Computational notebook: an antibody Fv against a RelE/ParE family toxin

The target was a bacterial type II toxin-antitoxin system toxin of the RelE/ParE family, possibly one domain of a longer protein. In such systems a partner antitoxin normally holds the toxin in check.

Target sequence: MPLLPIEFLPDAIAEAREAHQWYAQRSESAAERFMDELDVAIEAIQRSPERMAAYLHGTQRYLLKRFPYVIVFRVTGELIQVIAVAHGRQRPGYWQRRAK

The binder was an antibody Fv, a VH paired with a VL. Each chain is numbered sequentially from its first residue.

Starting design, VH and VL: VH: QVQLVQSGAEVKKPGSSVKVSCKASGGSLKHSVVGWVRQAPGQGLEWVGSVAISSGTTNYARKFQGRVTITADKSSNIAYMELTSLRFEDTAVYYCARGHGYGILQELSGVQPALNVWGQGTTVTVSS VL: QSALTQPPSASGSPGQSVTISCTGTYNDVGDLDYVSWYQQHAGKVPKLMIFEVSKRPSGVPDRFSGSKSGNTASLTVSGLQAEDEADYYCSSSIISTKERVFGGGTKLTVL

Co-folded model of the target and the binder:
């Protein structure tokens, strides 16, 4: 069962970092749970990327269950590329320029 | 709040090794990076290396490469630093410190997180 | 020799502002986007005051601020108080080597 390699665009890393920092300054336990869900999401995407819902501009998405974030990614050949870790209040598709 | 408690002071002879422990309480180190920073008497802070707890991935300052081993036991919430072939100039207070490592993101980014929680320090004295 | 250069000392009178600089010494230290600042009182453990250039941890007074310009990061302490007398270290993450480096430290004296 080979897993495809995964990478995050720098902007996606920054978004995840900002989200985590926001929770960590308010609740260590919420920050821990956010990172746990992010780890689960990454594993799920790597294991079965084809099962994830289609999204805008040829991407796919994974919705976090307890946090208002969506992981936006695309599969390019043999690589999974995470384009955004988007908060639900962000304008849909704001990350479109990153998908090049 | 997470607190870091380190093992006690050590007196060692040149050529020997030392292993310092760092145990977290009041929270998990699971998504943390534990860094080791030393301070020789009257001197500044010097980064020794780090371990990302979830993955076990380590990074060492070039100066210590080959002499330092940093490990973690994430189930017991303990990180360790072992320094071998001790020299007189290794006499210092050794701090462990924690940063939010962002789990898998720390590995992907290569960024060392800022160190927001510090242990009390462990004095290591190298003398004959 | 540290890759981050700080002045060895700085001073100011109560109520004034003091700025401490931290300059990268080689071109790929442009990782100053990840500069953090640590305060250390004599005999105490270091404390994080600023991270990622300008962000303040919860509990750090807003009179501590950080910025950068080019390859120089700055810590500004406004409304200087006696308890601000301490050593201050800048530190950065070096992405290319995945290391952390500290500046040599600045002793801040409140006159």
């Amino acid at each position: 069962m080979p897993l495809l390699p995964i990478e995050f665009l720098p902007d996606a890393i920054a978004e995840a970092r900002e989200a985590h920092q926001w929770y960590a300054q308010r609740s260590e336990s919420a920050a821990e749970r956010f990172m746990d869900e992010l780890d689960v999401a990454i594993e799920a995407i790597q294991r079965s990327p084809e099962r994830m819902a289609a999204y805008l501009h040829g991407t796919q998405r994974y919705l976090l269950k307890r946090f208002p974030y969506v992981i936006v990614f695309r599969v390019t050949g043999e690589l999974i590329q995470v384009i955004a870790v988007a908060h639900g209040r962000q304008r849909p598709g704001y990350w479109q320029r990153r998908a090049k | 709040q997470v607190q870091l408690v380190q093992s006690g002071a050590e007196v060692k002879k040149p050529g020997s090794s030392v292993k310092v422990s760092c145990k977290a309480s009041g929270g998990s180190l699971k998504h943390s990076v534990v860094g080791w920073v030393r301070q020789a008497p009257g001197q500044g802070l010097e980064w020794v290396g780090s371990v990302a707890i979830s993955s076990g991935t380590t990074n060492y300052a070039r100066k210590f490469q080959g002499r330092v081993t940093i490990t973690a036991d994430k189930s017991s919430n303990i990180a360790y630093m072992e320094l071998t072939s001790l020299r007189f100039e290794d006499t210092a207070v050794y701090y462990c410190a924690r940063g939010h490592g962002y789990g898998i993101l720390q590995e992907l980014s290569g960024v060392q997180p800022a160190l927001n929680v510090w242990g009390q320090g462990t004095t290591v004295t190298v003398s004959s | 020799q540290s890759a981050l250069t700080q002045p060895p000392s700085a001073s100011g009178s109560p109520g004034q502002s003091v700025t401490i600089s931290c300059t990268g010494t080689y071109n790929d230290v442009g990782d100053l986007d990840y500069v953090s600042w640590y305060q250390q009182h004599a005999g105490k453990v270091p404390k994080l005051m600023i991270f990622e250039v300008s962000k303040r941890p919860s509990g750090v007074p807003d009179r501590f601020s950080g910025s950068k310009s080019g390859n120089t990061a700055s810590l500004t302490v406004s409304g200087l108080q006696a308890e601000d007398e301490a050593d201050y270290y800048c530190s950065s993450s070096i992405i290319s080597t995945k290391e952390r480096v500290f500046g040599g430290g600045t002793k801040l004296t409140v006159l």

The site lay mostly on helices of the target. One stretch was acidic, with Glu28, Glu32, Asp36 and Asp39. Beside it ran a mixed surface of Ile13, Ala16, Arg17, Glu18, His20, Gln21, Ala24, Gln25, Met35, Leu38 and Ile42, with Phe8 contributed by a strand. In the starting design, VH Lys30 and Arg98 formed salt bridges with target Asp36 and Glu28, and VH His31 hydrogen-bonded to Asp36. The long CDR-H3 laid His100, Tyr102, Ile104, Leu105, Leu108 and Ser109 over the mixed surface. From VL, Glu52 paired with target Arg17, while Lys55 and the backbone of Arg56 hydrogen-bonded to Gln21 and Gln25.

No measured affinities support anything below: the structures and the outcomes are both computed predictions.

1. The short version for VH p.Tyr102Phe + p.Ile104Leu: likely no change in binding, so the starting design was kept. Both substitutions sat in CDR-H3. Tyr102 had packed against target Arg17, His20 and Met35; Phe102 kept the last two and added Ala16 and Leu38. Ile104 had rested on Asp39, and Leu104 only grazed Asp39 and Ile42. Both exchanges preserved much of the side chains' nonpolar character, which may be why the pair was tolerated.

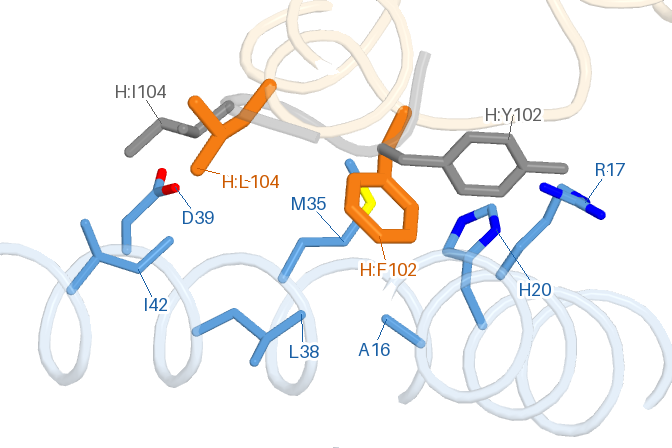
VH p.Tyr102Phe + p.Ile104Leu in close-up, old side chains gray, new ones orange, and target residues including His20, Met35 and Asp39 blue. Here and below, any dashes link polar atoms that lie close in one sampled model; the text counts only contacts that most of the models share.

2. Introduced into the binder together, VH p.Gly103Asp + VL p.Lys55Thr gave a predicted affinity that was compromised, and neither was carried forward. VH Gly103, in CDR-H3, had only brushed target Met35. VL Lys55, in CDR-L2, had hydrogen-bonded to Gln21. Neither new side chain could be placed with confidence. Threonine is shorter than lysine and uncharged, so a lost polar contact may have contributed, but this mutant could not separate the two substitutions.

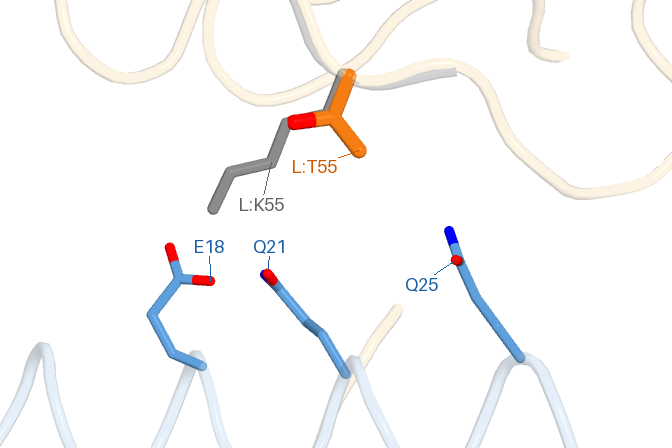
VL p.Lys55Thr, with the variant laid onto the earlier design's pose, near target Glu18, Gln21 and Gln25.

3. In the VH p.Tyr102Trp mutant, predicted recognition of the target was intact, no better and no worse than in the best design so far, which stayed in place. Tyr102 had packed on target Arg17, His20 and Met35, whereas Trp102 kept only Arg17 as a firm contact. The shorter contact list would suggest a loss that the ranking did not show. Tryptophan's large aromatic surface may have compensated.

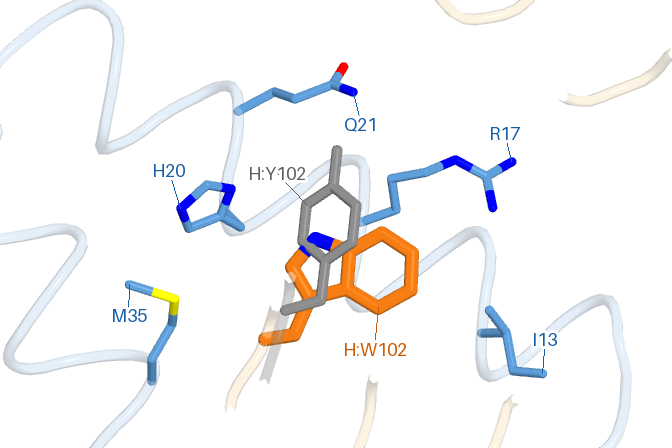
VH p.Tyr102Trp beside target Ile13, Arg17, His20, Gln21 and Met35.

4. The model said that VH p.Ser28Thr + p.His100Phe strengthened the interface with the target, and the double mutant became the best design so far. In CDR-H1, Ser28 had merely grazed target Glu32, while Thr28 packed against it. In CDR-H3, His100 had packed on His20; Phe100 settled instead over Gln21, Ala24 and Gln25. The backbone of VL Ser58 also gained a hydrogen bond to Gln25. Phenylalanine is more hydrophobic than histidine, which may suit a patch containing Ala24, but the substitutions were not tested apart.

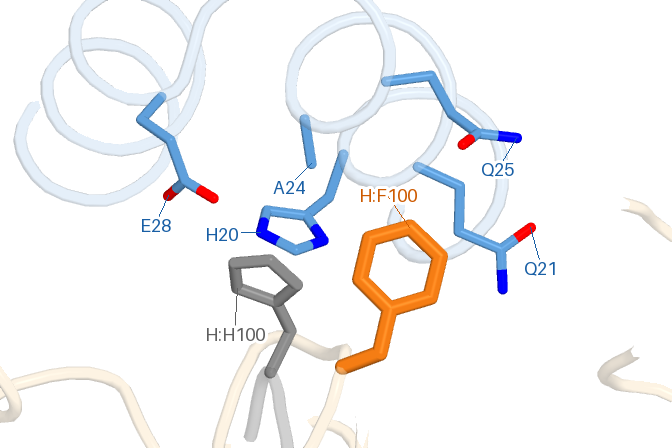
VH p.His100Phe near target His20, Gln21, Ala24, Gln25 and Glu28.

5. The VH p.His31Asn mutant was expected to bind the target far less tightly than the best design so far, and it was dropped. His31, in CDR-H1, had packed on target Met35 and hydrogen-bonded to Asp36 and Asp39. Asn31 had no confidently predicted position. Asparagine is polar but lacks histidine's aromatic ring and its ability to carry positive charge, either of which could matter beside a methionine and two acids.

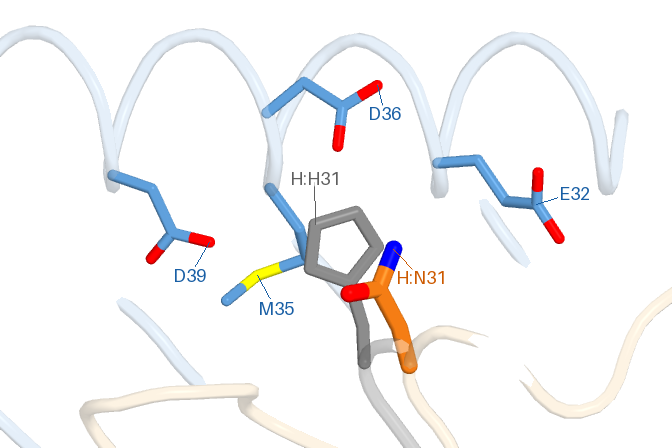
VH p.His31Asn beside target Glu32, Met35, Asp36 and Asp39.

6. With VH p.Gly101Ala, the predicted hold of the binder on the target loosened, and glycine was retained. Gly101, in CDR-H3, had made only light contact with target His20 and Met35; Ala101 made no steady contact. Nearby, Phe100 gained packing on His20 and Glu28, while Leu105 lost Ala16. The contacts thus moved both ways and do not settle the matter. The extra methyl group may have disturbed the loop.

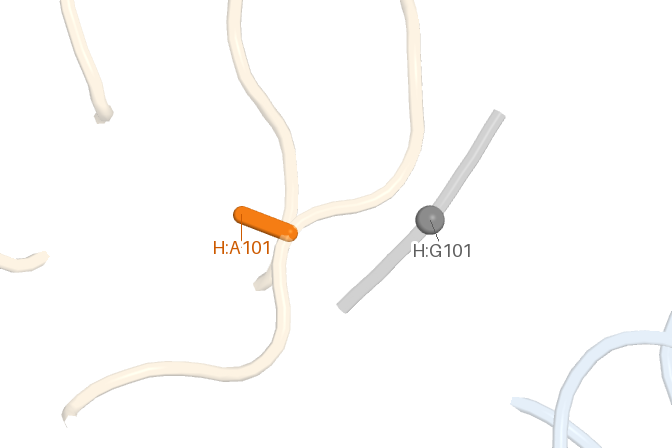
VH p.Gly101Ala, with the old binder laid onto the new pose; no target residue is close enough to be drawn.

7. The short version for VH p.Gln106Asp: likely better binding, and the substitution was carried forward into a new best design. Gln106, in CDR-H3, had made no steady contact with the target. Asp106 formed a salt bridge with target Arg17. Around it, the side chain of Tyr102 gained a hydrogen bond to the backbone of Met35, and Leu105 packed on Arg17. An acid facing an arginine offers a simple electrostatic explanation for the predicted gain.

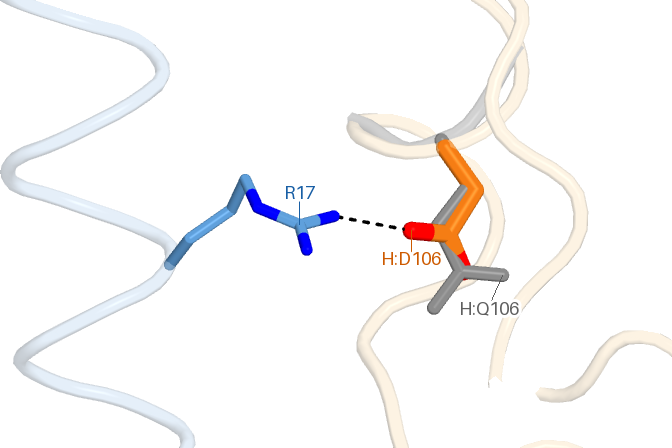
VH p.Gln106Asp and target Arg17.

8. Introduced into the binder, VL p.Arg56Trp gave a predicted affinity that was compromised, so Arg56 stayed. This CDR-L2 residue reached target Gln25 through a backbone hydrogen bond, and Trp56 preserved it. The losses lay elsewhere: VH Phe100 no longer packed on Gln25, and the backbone of VL Ser58 lost its hydrogen bond to the same residue. Tryptophan's bulk may have disturbed these neighbours.

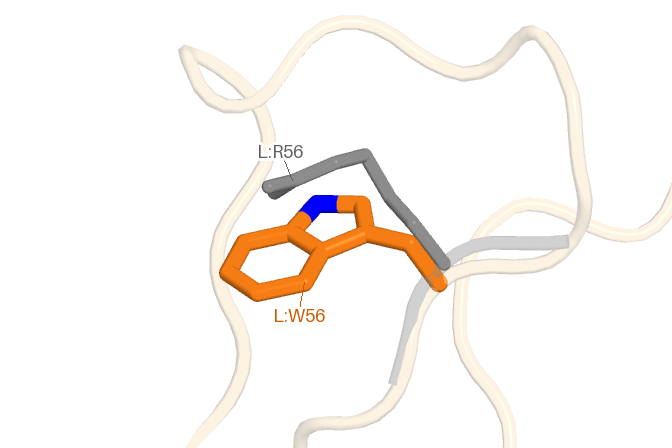
VL p.Arg56Trp in CDR-L2; no target residue is close enough to be drawn.

9. In the VH p.Arg98Lys + p.Tyr102Phe mutant, predicted recognition of the target was poorer, and neither CDR-H3 substitution was kept. Arg98 had formed a salt bridge with target Glu28; Lys98 made no steady contact. Tyr102 had packed on His20, Met35, Leu38 and Asp39, with hydrogen bonds to the backbones of Met35 and Asp39 and another to Asp39. Phe102 packed on Arg17, His20 and Gln21 but, having no hydroxyl, could not replace those bonds. The mutant had thus lost both a charge pair and polar contacts, with no way to apportion the cost.

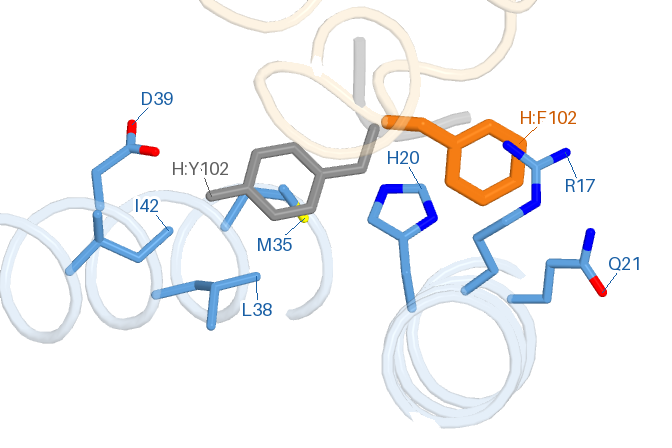
VH p.Tyr102Phe among target residues including Arg17, His20, Gln21, Met35 and Asp39.

10. The model said that VH p.Tyr102His weakened the interface with the target, and tyrosine remained. His102 still packed on target His20 and Met35 but lost Leu38, Asp39 and all of Tyr102's hydrogen bonds. In CDR-H1, Thr28 lost Glu32, Lys30 lost its salt bridge with Asp36, and His31 lost its packing on Met35. Leu105 and Leu108 gained packing on Met35 and Ile13. The smaller histidine ring may simply have covered too little of this surface.

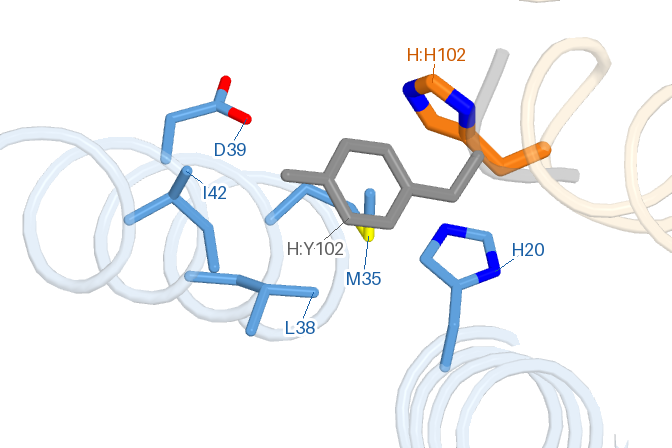
VH p.Tyr102His beside target His20, Met35, Leu38, Asp39 and Ile42.

11. The VL p.Glu52Arg mutant was expected to bind the target far less tightly than the best design so far, and it was discarded. Glu52, in CDR-L2, had formed a salt bridge with target Arg17 and a hydrogen bond to Gln21, despite sitting near the like-charged Glu18. Arg52 had no confidently predicted position. The substitution set a positive charge where the target already presented one, so repulsion from Arg17 is a likely contributor.

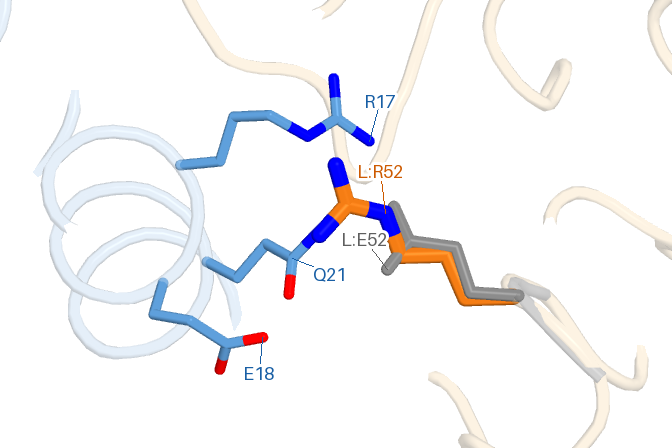
VL p.Glu52Arg, with the variant laid onto the earlier design's pose, near target Arg17, Glu18 and Gln21.

12. With VH p.Gly103Asp, now tested alone, the predicted hold of the binder on the target tightened, and the mutant became the best design so far. Neither Gly103 nor Asp103 made a steady contact with the target. The one recorded gain was remote, with framework residue VH Val2 packing on Glu28. The contacts do not explain the improvement. In mutant 2 the same substitution had accompanied VL p.Lys55Thr in a poorer pair, which casts suspicion on the lysine loss, though the background had since changed.

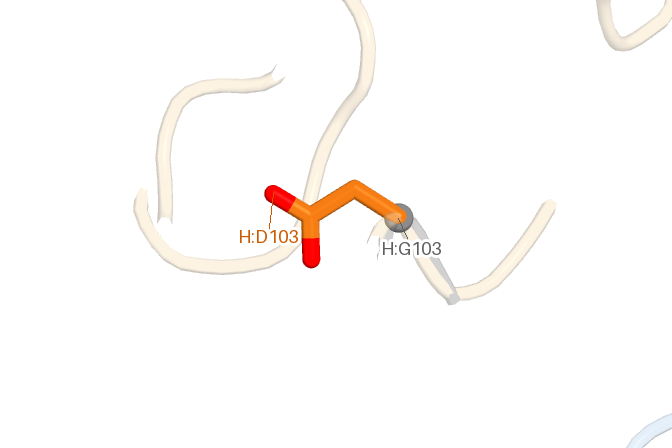
VH p.Gly103Asp in CDR-H3; no target residue is close enough to be drawn.

13. The short version for VL p.Thr97Val: likely no change in binding, and the best design so far stood. Thr97 lies in CDR-L3 and made no steady contact with the target; neither did Val97. The two side chains are similar in size, and exchanging a hydroxyl for a methyl group away from the contacts would be expected to matter little.

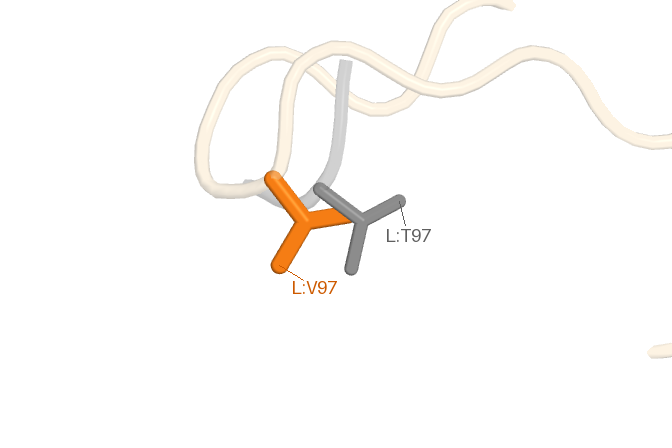
VL p.Thr97Val in CDR-L3; no target residue is close enough to be drawn.

14. Introduced into the binder, VL p.Arg56Gln gave a predicted affinity that was conserved, and Arg56 was left in place. Gln56 kept the backbone hydrogen bond to target Gln25, as Trp56 had in mutant 8. Here, however, no neighbouring contacts were lost. Glutamine is polar and far less bulky than tryptophan, which may be why it was tolerated.

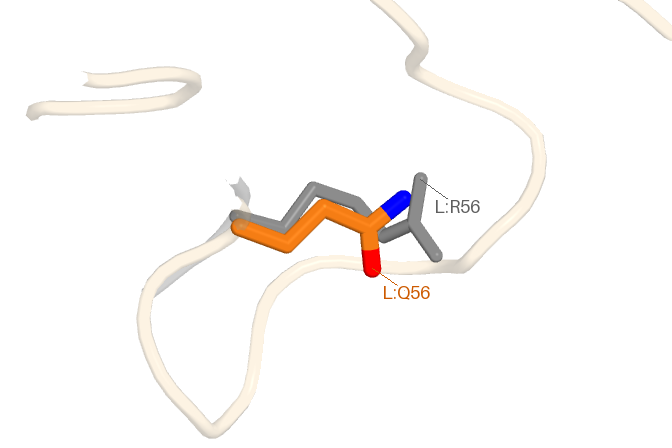
VL p.Arg56Gln in CDR-L2; no target residue is close enough to be drawn.

15. In the VH p.Leu105Trp mutant, predicted recognition of the target was far poorer, and leucine was kept. Leu105, in CDR-H3, had packed on target Ala16 and Arg17. Trp105 kept both and added Phe8, Ile13 and Leu38. The contact list therefore points the opposite way from the ranking. One possibility is that the much larger side chain fitted only at a cost the contacts do not reveal.

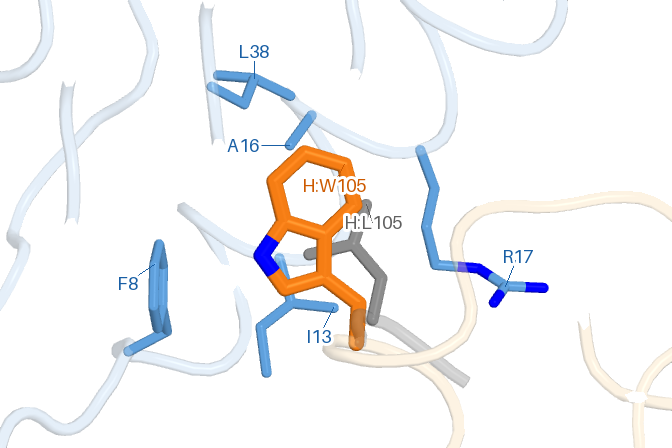
VH p.Leu105Trp beside target Phe8, Ile13, Ala16, Arg17 and Leu38.

16. The model said that VH p.Asn116Asp left the interface with the target intact, so there was no change to the best design so far. Neither Asn116 nor Asp116, late in CDR-H3, made a steady contact with the target. VH Val2 lost its packing on Glu28, apparently without a predicted penalty. The added negative charge had no steady target partner to favour it.

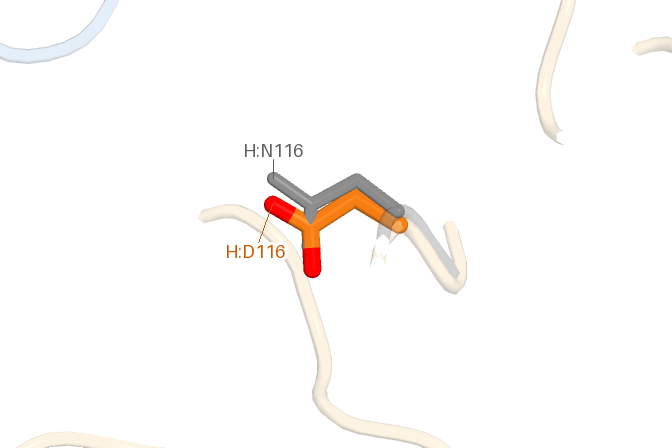
VH p.Asn116Asp in CDR-H3; no target residue is close enough to be drawn.

17. The VH p.Phe100Tyr + VL p.Glu52Ser mutant was expected to bind the target less tightly than the best design so far, and both substitutions were set aside. Phe100 had packed on target Gln21, Ala24 and Gln25; Tyr100 kept only Gln21. Ser52 made no steady contact, losing Glu52's salt bridge with Arg17 and hydrogen bond to Gln21. VH Ser109 gained a hydrogen bond to Arg17, but VH Val2 and Thr28 lost their packing and the backbone of VL Arg56 lost its bond to Gln25. Serine cannot supply glutamate's charge, though the share due to each substitution is unresolved.

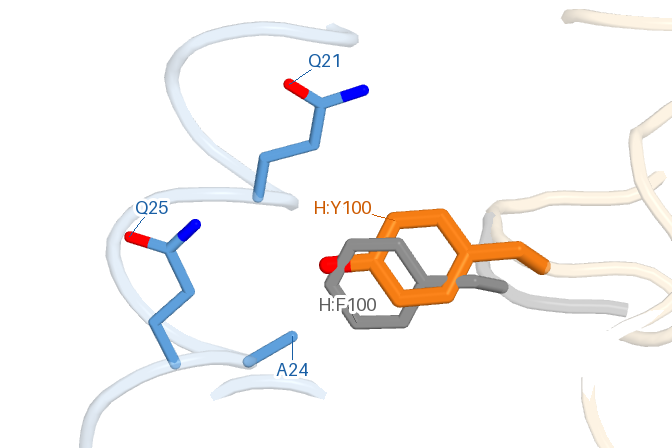
VH p.Phe100Tyr near target Gln21, Ala24 and Gln25.

18. With VH p.Gly101Asp + p.Asp106Asn, the predicted hold of the binder on the target loosened, and the best design so far was retained. Asp101 formed a salt bridge with target Arg17 and a hydrogen bond to Gln21, where Gly101 had only grazed His20 and Met35. Asn106, being uncharged, lost Asp106's salt bridge with Arg17 and made no steady contact. Phe100 also lost Ala24. Moving the acid along the loop was evidently not equivalent in the model, though the pair hides which substitution cost more.

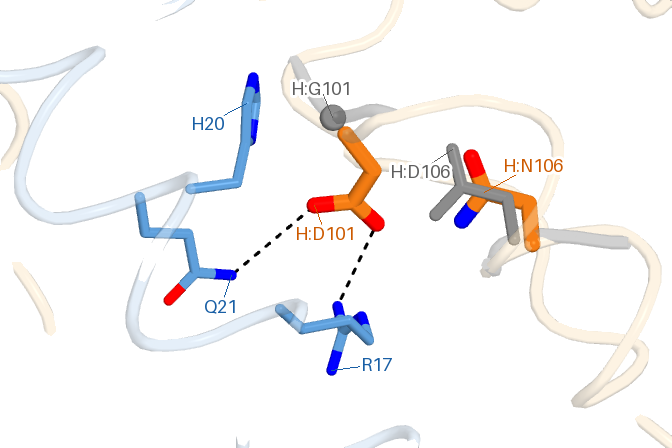
VH p.Gly101Asp + p.Asp106Asn beside target Arg17, His20 and Gln21.

The overall best was therefore the design reached in mutant 12, carrying VH p.Ser28Thr + p.His100Phe + p.Gly103Asp + p.Gln106Asp with VL unchanged. It was predicted to bind far better than the starting design, through a confidently modelled interface.

Final design, VH and VL: VH: QVQLVQSGAEVKKPGSSVKVSCKASGGTLKHSVVGWVRQAPGQGLEWVGSVAISSGTTNYARKFQGRVTITADKSSNIAYMELTSLRFEDTAVYYCARGFGYDILDELSGVQPALNVWGQGTTVTVSS VL: QSALTQPPSASGSPGQSVTISCTGTYNDVGDLDYVSWYQQHAGKVPKLMIFEVSKRPSGVPDRFSGSKSGNTASLTVSGLQAEDEADYYCSSSIISTKERVFGGGTKLTVL

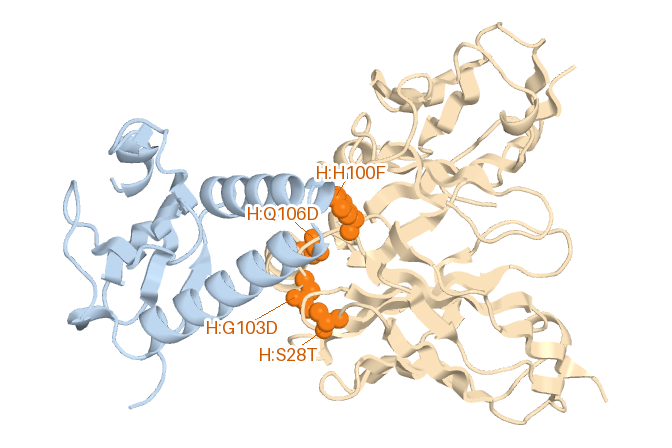
The whole final complex, target pale blue and binder pale orange, with the side chains that differ from the start as orange spheres.

What this target wanted, as far as the predictions go, was charge matched to charge around a moderately sized nonpolar core. Against the acidic stretch, they favored histidine at VH 31 and were consistent with basic residues at VH 30 and 98, though Lys30 was never varied and Arg98 only alongside Tyr102. Against target Arg17, they favored acids at VH 106 and VL 52; reversing the charge at VL 52 was especially costly. VL Lys55 probably helped through Gln21 and Glu18, but its loss was tested only in a pair.

In CDR-H3, VH 100 appeared to suit phenylalanine, although every test there came in a pair. VH 102 needed an aromatic side chain; phenylalanine and tryptophan passed early, but tyrosine looked the safest choice once its hydrogen bonds had formed. Leucine served at VH 105, where tryptophan was strongly disfavored despite added contacts. Glycine was the better choice at VH 101, and aspartate helped at VH 103 for reasons the contacts do not show. At VL 56 the backbone made the contact, so a polar side chain sufficed and a bulky aromatic one was best avoided.